Substitutions in a nanobody against a DJ-1/PfpI domain-containing protein

The target is a DJ-1/PfpI domain-containing protein from Oomycota.

Target sequence: MSTVEGEPRAVMIPIADGTEEIEAIAVADVLTRGGMKVTLASVGRKLQNIVTMSQGTKVQGDIAIETCEDLSFDLIMCPGGPGAQQLHDCAELITMLQKQKRQGRYYGGICAAPAVVLLPHGLLDAGPVTTHPYESKMTGVDYRSNERVAVNGMCVTSQGPGTAIEMGLKLVELLCSPEKAKSVAQAMVV

Starting nanobody, numbered sequentially along the chain: EVQLVESGGGLVQPGGSLTLSCAASGFTISSKSVAWYRQAPGKKRELVAGIYSYDVTQYMDSVKGRFTISRDNAKNSVYLQMNSLRAEDTAVYYCATYGRGTFYLVEEDAELWGQGTLVTVSS

This is the structural model for those sequences.
């Protein structure tokens, strides 16, 4: 808890019906271990911010995405799953992601999200990008089908639920330090 | 007996509409993800639309805005509303089911298929 020294690095992870549980929760868990404050923001105007994720898990978000307009985040990380289409369609989220990119702050996506959310909204530059192997329409980027986590400046992408912990550890490395990432990995028995 | 039965196919003029029905018997369709596929003569079978068990939907690009997939759990059925039909929509349409946790709707992962219903759009 960083309440004595001021503000911990702030992270938002948007969640929706159909979001992949492992990607949202494992990344949230790893980033929290890295000392960051993670906010789960519900998409879809869900009652009490409760979403039903892709494997049936019900998760209550901390806040609704439409109330995040005045909040600033050091990272916005988009999970995948069939719920990625709901993230793609969320104007508030897309506006925040475009602002994140313009301001040189971290953003990214995992699984379906790079192809479904980031690419169609002009959020992927020509450098290294990865996504789920089933997503084949990665035009205009240096698609890295064999990289489990790809870093292109402030944009971090990864392939799926099996790479979620690795993505989280890379984000701890980038936002905090390589030393913090190693410590977190060791404590998680990675 | 566990089965899916498609109905609602027929002959329609370009610009017309049809509603396809996929009725489940022997199991509850609410616990399943469902997709509509189509196969035109001499072509590969292709995904047209899908609805996940939690009601998130997806569509192939060429039918977006024209077709709507929906679920009616009380009737144990899934529907495909097809509007603004074109000659290239002519095909045999099949419904297929998937388990609740299915992530990508791909042909080889389908658990159960219907027999198909023919849609002909005459130009």
């Amino acid at each position: 808890m960083s309440t004595v020294e001021g503000e911990p690095r702030a992270v938002m992870i948007p969640i929706a019906d159909g979001t992949e549980e492992i990607e949202a929760i494992a990344v949230a868990d790893v980033l929290t271990r890295g000392g960051m404050k993670v906010t789960l923001a519900s998409v879809g105007r869900k009652l009490q911010n409760i979403v039903t994720m892709s494997q049936g898990t019900k998760v209550q978000g901390d806040i609704a995405i439409e109330t995040c307009e005045d909040l600033s985040f050091d990272l916005i990380m988009c999970p995948g799953g069939p719920g990625a289409q709901q993230l793609h369609d969320c104007a508030e989220l897309i506006t925040m992601l475009q602002k994140q990119k313009r301001q040189g702050r971290y953003y990214g996506g995992i699984c379906a999200a790079p192809a479904v959310v980031l690419l169609p909204h002009g959020l992927l530059d020509a450098g290294p990008v990865t996504t789920h192997p089933y997503e084949s329409k990665m035009t205009g980027v240096d698609y890295r089908s064999n990289e489990r986590v790809a870093v292109n400046g402030m944009c971090v992408t990864s392939q799926g639920p099996g790479t979620a912990i690795e993505m989280g550890l890379k984000l701890v490395e980038l936002l905090c330090s390589p030393e913090k990432a190693k410590s977190v990995a060791q404590a998680m028995v990675v | 007996e566990v089965q899916l039965v498609e109905s609602g196919g027929g002959l329609v003029q370009p610009g017309g509409s049809l509603t396809l029905s996929c009725a489940a018997s022997g199991f509850t369709i609410s616990s399943k993800s469902v997709a509509w596929y189509r196969q035109a003569p001499g072509k590969k079978r292709e995904l047209v639309a899908g609805i996940y068990s939690y009601d998130v939907t997806q569509y192939m690009d060429s039918v977006k805005g024209r077709f709507t997939i929906s679920r009616d759990n009380a009737k144990n059925s899934v529907y495909l509303q097809m509007n603004s039909l074109r000659a290239e929509d002519t095909a045999v349409y099949y419904c297929a089911t998937y388990g609740r946790g299915t992530f990508y709707l791909v042909e080889e992962d389908a658990e159960l298929w219907g027999q198909g219903t023919l849609v002909t759009v005459s130009s």

Every structure and binding outcome here comes from a computed prediction rather than a measurement.

What consequence does Tyr104Thr, in the binder's CDR3 loop, have for binding to the target?

Result: Predicted binding becomes far weaker, so the start remains the parent sequence, on which the next mutant is built. Tyr104 lies against the target's His132, Tyr134 and Glu135 and hydrogen-bonds to Glu135. The mutant cannot be placed reliably, perhaps because threonine is too short to span this patch.

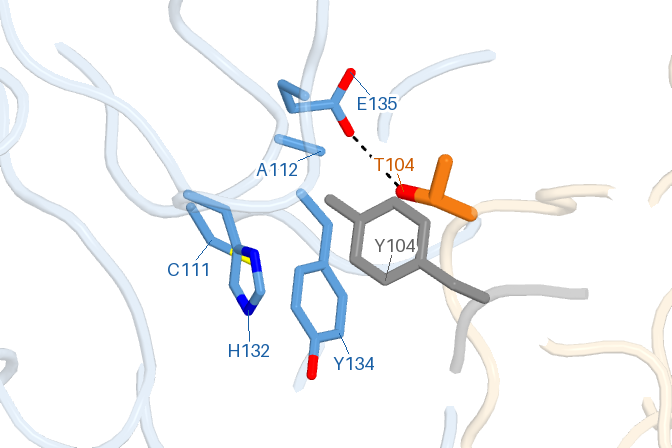
Tyr104Thr, with the old side chain gray, the new one orange, and target residues including His132, Tyr134 and Glu135 blue. Throughout, dashed lines are the polar contacts of just the one model drawn; the description keeps to bonds found in a majority of the models.

Does Phe103Leu, in the binder's CDR3, leave the target bound more firmly than the parent sequence does?

Result: Yes, more firmly in the prediction, and the substitution is carried forward. Phe103 touches the target's Glu20, Ser54, Gly81, Pro82 and Cys111, whereas leucine rests only against Glu20. A smaller, more flexible hydrophobic side chain may fit more easily, but the contacts alone do not explain the gain.

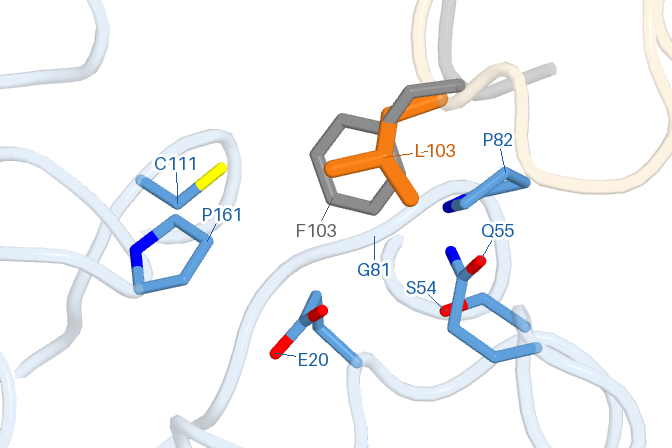
Phe103Leu, with target Glu20, Ser54, Gly81, Pro82 and Cys111.

What does Tyr104Ser in the binder do to affinity for the target?

Result: It greatly reduces predicted affinity and is set aside. Serine has a hydroxyl but no ring to lay against the target's His132, Tyr134 and Glu135. No dependable bound arrangement emerges, so its own contacts are unknown.

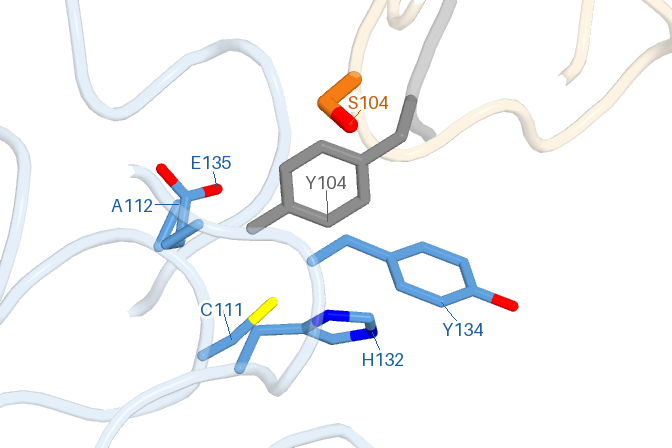
Tyr104Ser, with target His132, Tyr134 and Glu135.

Is it true that Tyr104Phe in the binder would leave binding unaffected?

Result: No, binding is predicted to drop, and tyrosine stays. Phenylalanine keeps the ring's contacts and adds the target's Cys111 and Ala112, but it cannot hydrogen-bond to Glu135. The binder's Tyr54 also leaves target Gly18 and Pro82 and bonds to the backbone of target Gly56, so the cost may arise at either site.

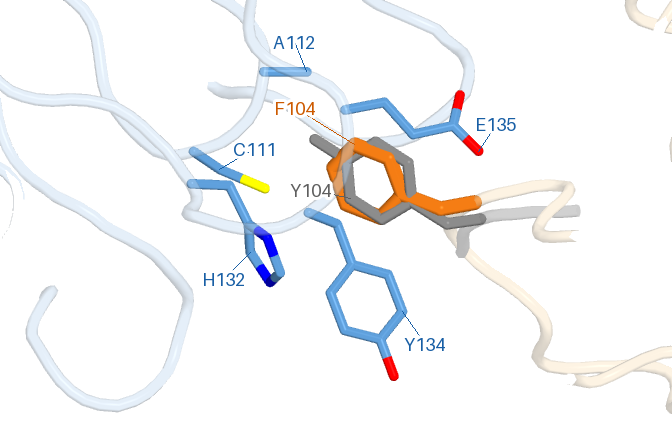
Tyr104Phe, with target Cys111, Ala112, His132, Tyr134 and Glu135.

Is binding preserved, improved or reduced following Asp109Leu in the binder's CDR3?

Result: Predicted binding is greatly improved, and this mutant becomes the parent sequence. Aspartate has no lasting contact with the target, while leucine settles against target Tyr134. A nonpolar side chain probably covers that ring better than a carboxylate, which prefers water. Contacts in the binder's CDR2 loop also rearrange, with Val56 reaching target Pro82.

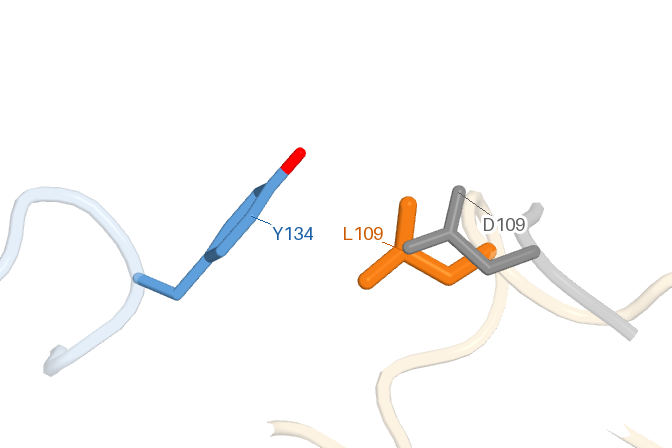
Asp109Leu, with target Tyr134.

Can you tell what Tyr104Val in the binder does to affinity?

Result: It lowers predicted affinity sharply and is not kept. Valine still meets the target's His132 and Tyr134 but loses both the packing and the hydrogen bond with Glu135. Hydrophobic character without the reach of a ring seems insufficient.

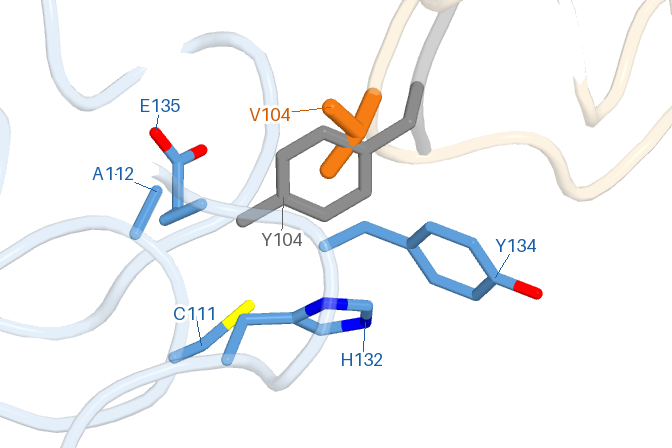
Tyr104Val, with target His132, Tyr134 and Glu135.

What consequence does Tyr104Phe have for binding now that the binder carries Leu109?

Result: Essentially none is predicted, and the parent sequence keeps tyrosine. Phenylalanine again gives up the hydrogen bond to target Glu135 and gains target Cys111 and Ala112, this time leaving the binder's Tyr54 undisturbed. This suggests that the ring matters more than the hydroxyl, and that a substitution's cost can depend on the surrounding sequence.

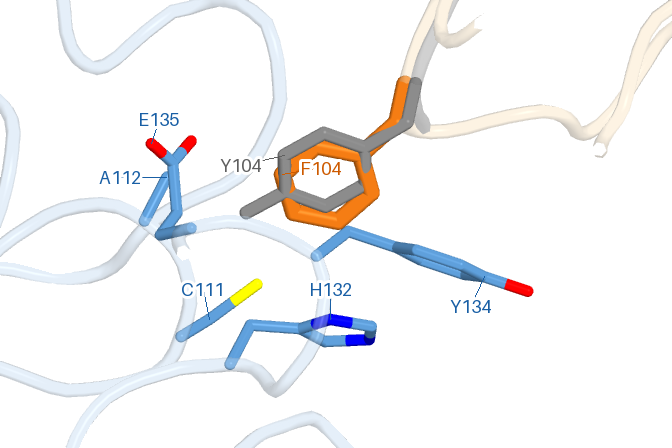
Tyr104Phe, with target Cys111, Ala112, His132, Tyr134 and Glu135.

Does Val56Phe, in the binder's CDR2, leave the target held more firmly than the parent sequence does?

Result: No, about as firmly in the model, so valine stays. Valine touches the target's Asp17 and Pro82, while phenylalanine spreads across Asp17, Gly18, Thr52, Met53 and Ser54. The wider coverage may be offset by losses, since the binder's Tyr54 leaves target Thr52 and its Leu103 leaves target Glu20.

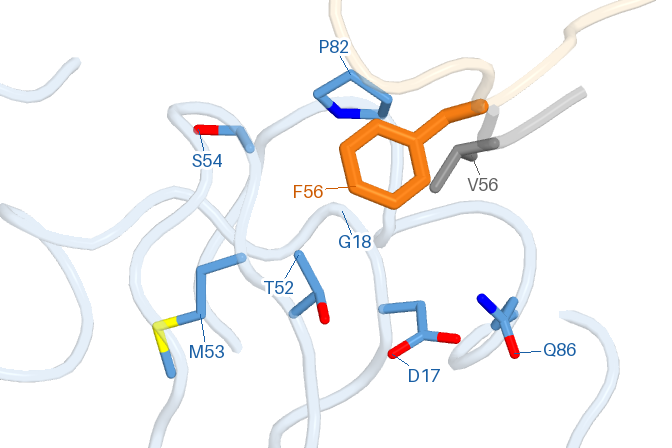
Val56Phe, with target Asp17, Gly18, Thr52, Met53, Ser54 and Pro82.

What does Leu109His in the binder do to affinity for the target?

Result: It reduces computed affinity by a wide margin, and leucine is retained. Histidine also touches target Tyr134, but the binder's neighboring Glu108 no longer does. The more polar imidazole is probably a poorer partner for this aromatic surface.

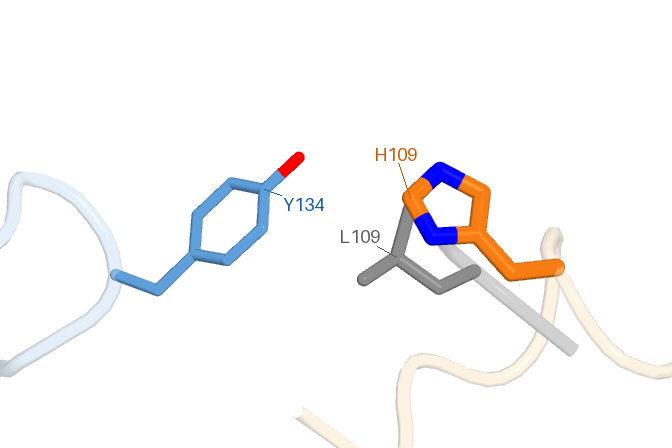
Leu109His, with target Tyr134.

Is it true that Tyr52Arg, in the binder's CDR2, would leave binding unaffected?

Result: No, predicted binding falls steeply, and the mutant is dropped. Both side chains meet target Pro82, but with arginine the binder's Tyr54 moves off target Thr52, Gln55 and Gly56. Aromatic rings stack well on proline, and a flexible, charged side chain may not hold the loop in the same way.

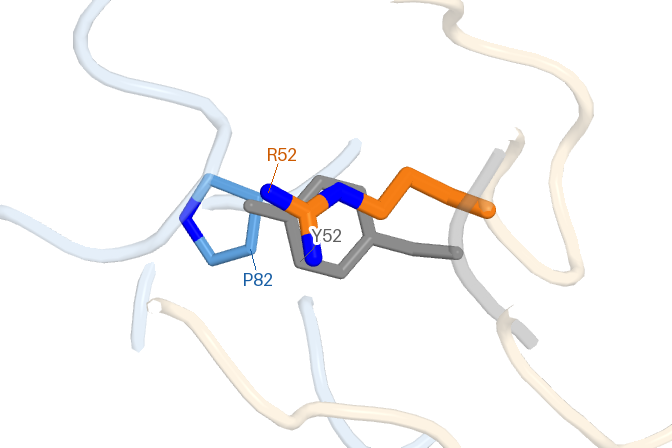
Tyr52Arg, with target Pro82.

Is binding preserved, improved or reduced following Tyr104Arg in the binder?

Result: Modelled binding is greatly reduced, and the parent sequence stands. Arginine could in principle pair with target Glu135, tyrosine's hydrogen-bond partner, yet no trustworthy complex is obtained. An opposite charge apparently cannot replace the ring's fit against target His132 and Tyr134.

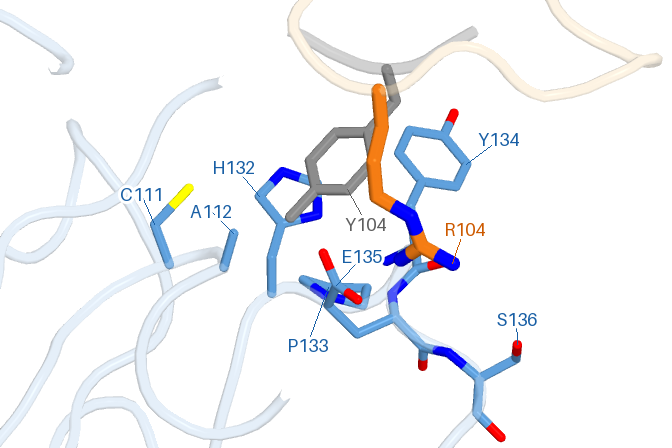
Tyr104Arg laid onto the earlier design's pose, with target His132, Pro133, Tyr134 and Glu135.

Can you say what Tyr104Asn in the binder does to affinity?

Result: It lowers predicted affinity a great deal and is discarded. Asparagine preserves the hydrogen bond to target Glu135 and the contact with Tyr134, but loses the packing against His132 and Glu135. The bond alone therefore seems unable to sustain this part of the interface.

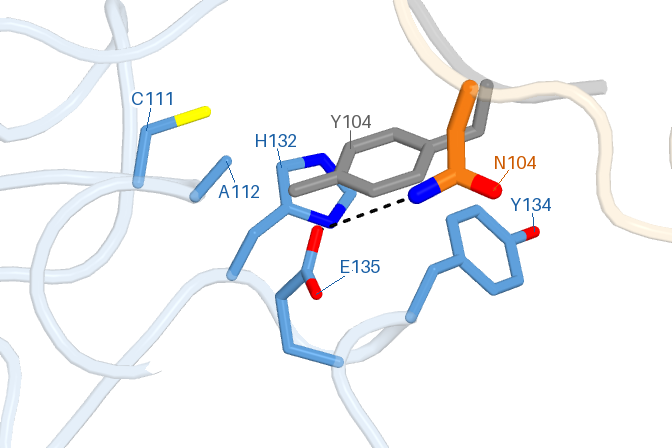
Tyr104Asn, with target His132, Tyr134 and Glu135.

What consequence does Tyr52Thr in the binder have for binding?

Result: Binding is predicted to become weaker, so tyrosine remains. Threonine only grazes target Pro82, where the ring sits closely, and the binder's Val56 slips from target Asp17 to Gly18. Poorer coverage of the proline is a likely cause.

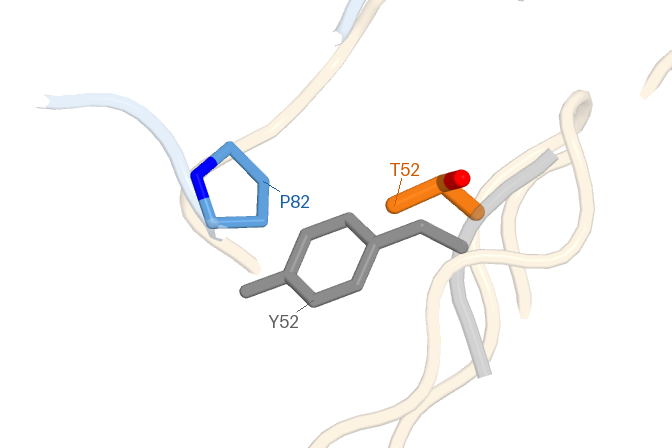
Tyr52Thr, with target Pro82.

Does Tyr52Ile in the binder leave the target bound more firmly than the parent sequence does?

Result: No, far less firmly by prediction, and it is not adopted. Isoleucine hardly reaches target Pro82, and the binder shifts on the target. Its Tyr54 loses target Gln55 and Gly56, and its Val56 loses target Asp17. The tyrosine ring may help position CDR2 in a way that a branched hydrophobic side chain cannot.

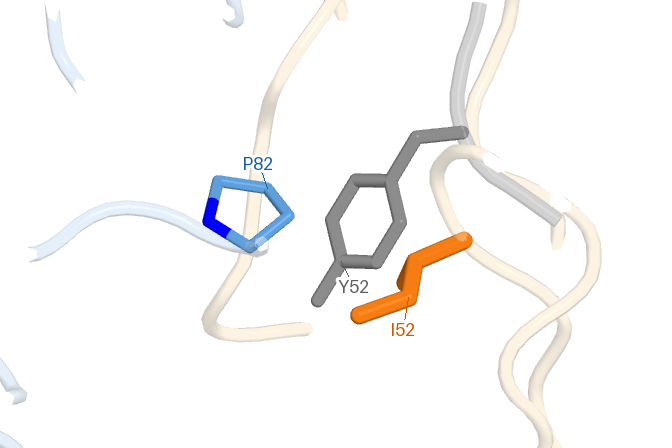
Tyr52Ile, with target Pro82.

What does Tyr54Ile, in the binder's CDR2, do to affinity for the target?

Result: It raises predicted affinity and joins the parent sequence. Tyrosine lies against the target's Thr52, Gln55 and Gly56, while isoleucine sits on Thr52 and Ser54. The binder's Tyr54 changes partners in many of the earlier mutants, which suggests that it has no snug site and that a compact side chain fits better.

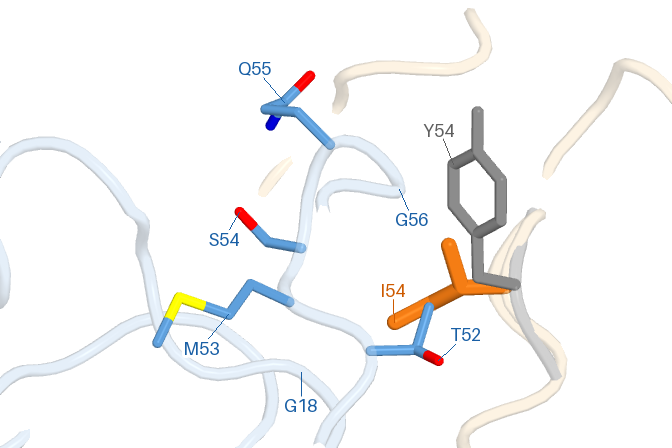
Tyr54Ile, with target Thr52, Ser54, Gln55 and Gly56.

Is it true that Tyr104Glu in the binder would leave binding unaffected?

Result: No, binding is expected to drop, and the substitution is left out. Glutamate keeps only the contact with target Tyr134, losing His132 and Glu135. The missing ring and repulsion from target Glu135 may both contribute, though the contacts do not explain why the loss is milder than with asparagine or valine.

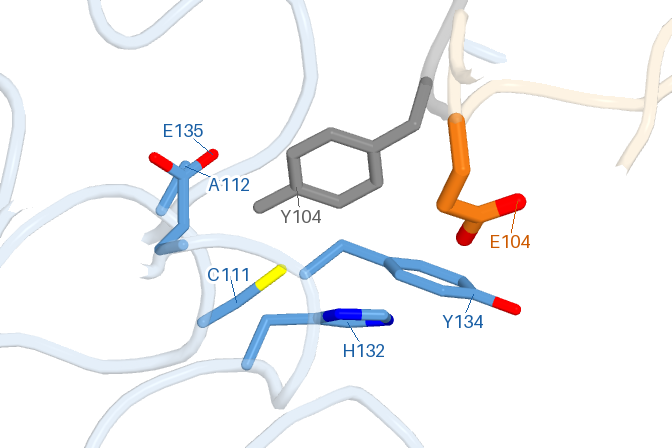
Tyr104Glu, with target His132, Tyr134 and Glu135.

Is binding preserved, improved or reduced following Leu109Tyr in the binder?

Result: Predicted binding is reduced, and leucine stays. Tyrosine still meets target Tyr134, but as with histidine, the binder's Glu108 loses its contact there. A rigid, partly polar ring may fit this spot less well than leucine does.

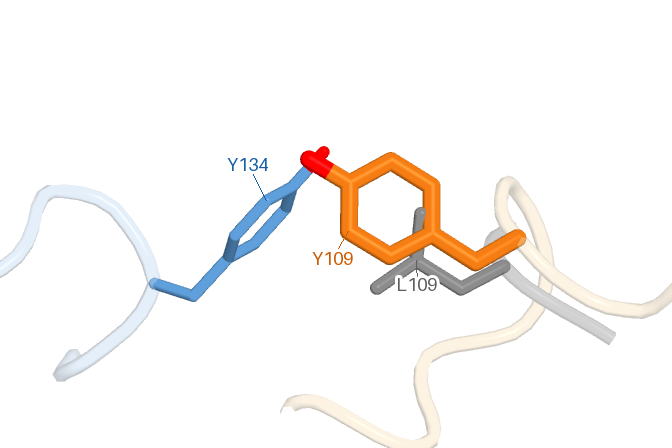
Leu109Tyr, with target Tyr134.

The best design overall carries Tyr54Ile, Phe103Leu and Asp109Leu. It is predicted to bind far better than the start, and its interface is modelled with confidence.

Final sequence: EVQLVESGGGLVQPGGSLTLSCAASGFTISSKSVAWYRQAPGKKRELVAGIYSIDVTQYMDSVKGRFTISRDNAKNSVYLQMNSLRAEDTAVYYCATYGRGTLYLVEELAELWGQGTLVTVSS

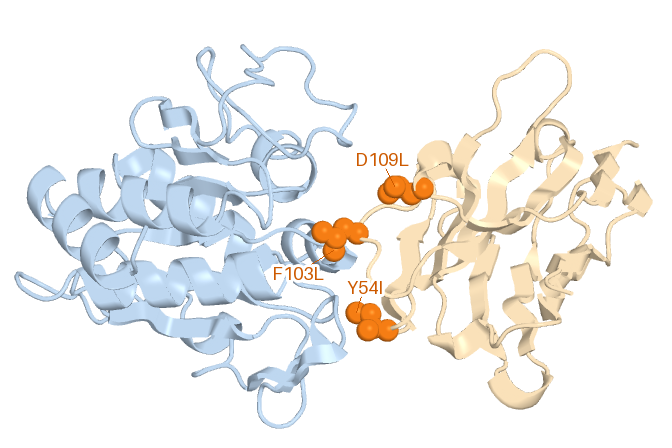
The whole final complex, with the target pale blue, the binder pale orange, and side chains that differ from the start as orange spheres.

Against this target, the predictions favor aromatic rings at binder positions 104 and 52. Tyr104 covers the target's His132, Tyr134 and Glu135, and only phenylalanine comes close among the replacements tried. Tyr52 covers target Pro82 and fares better than arginine, threonine or isoleucine.

Around these rings, the predictions favor medium-sized aliphatic side chains on the binder: Leu109 against target Tyr134, Ile54 against target Thr52 and Ser54, and Leu103, which in the final complex meets target Glu20, Pro82 and Pro161. Valine is enough at binder position 56. The binder's Gly101 backbone bonds to target Gln55, and its Val106 and Glu108 touch target Tyr134, but no mutant tests these positions.

The predictions disfavor small or charged side chains at binder positions 52 and 104, aspartate or a polar ring at 109, and a return to the bulkier aromatics at 54 and 103.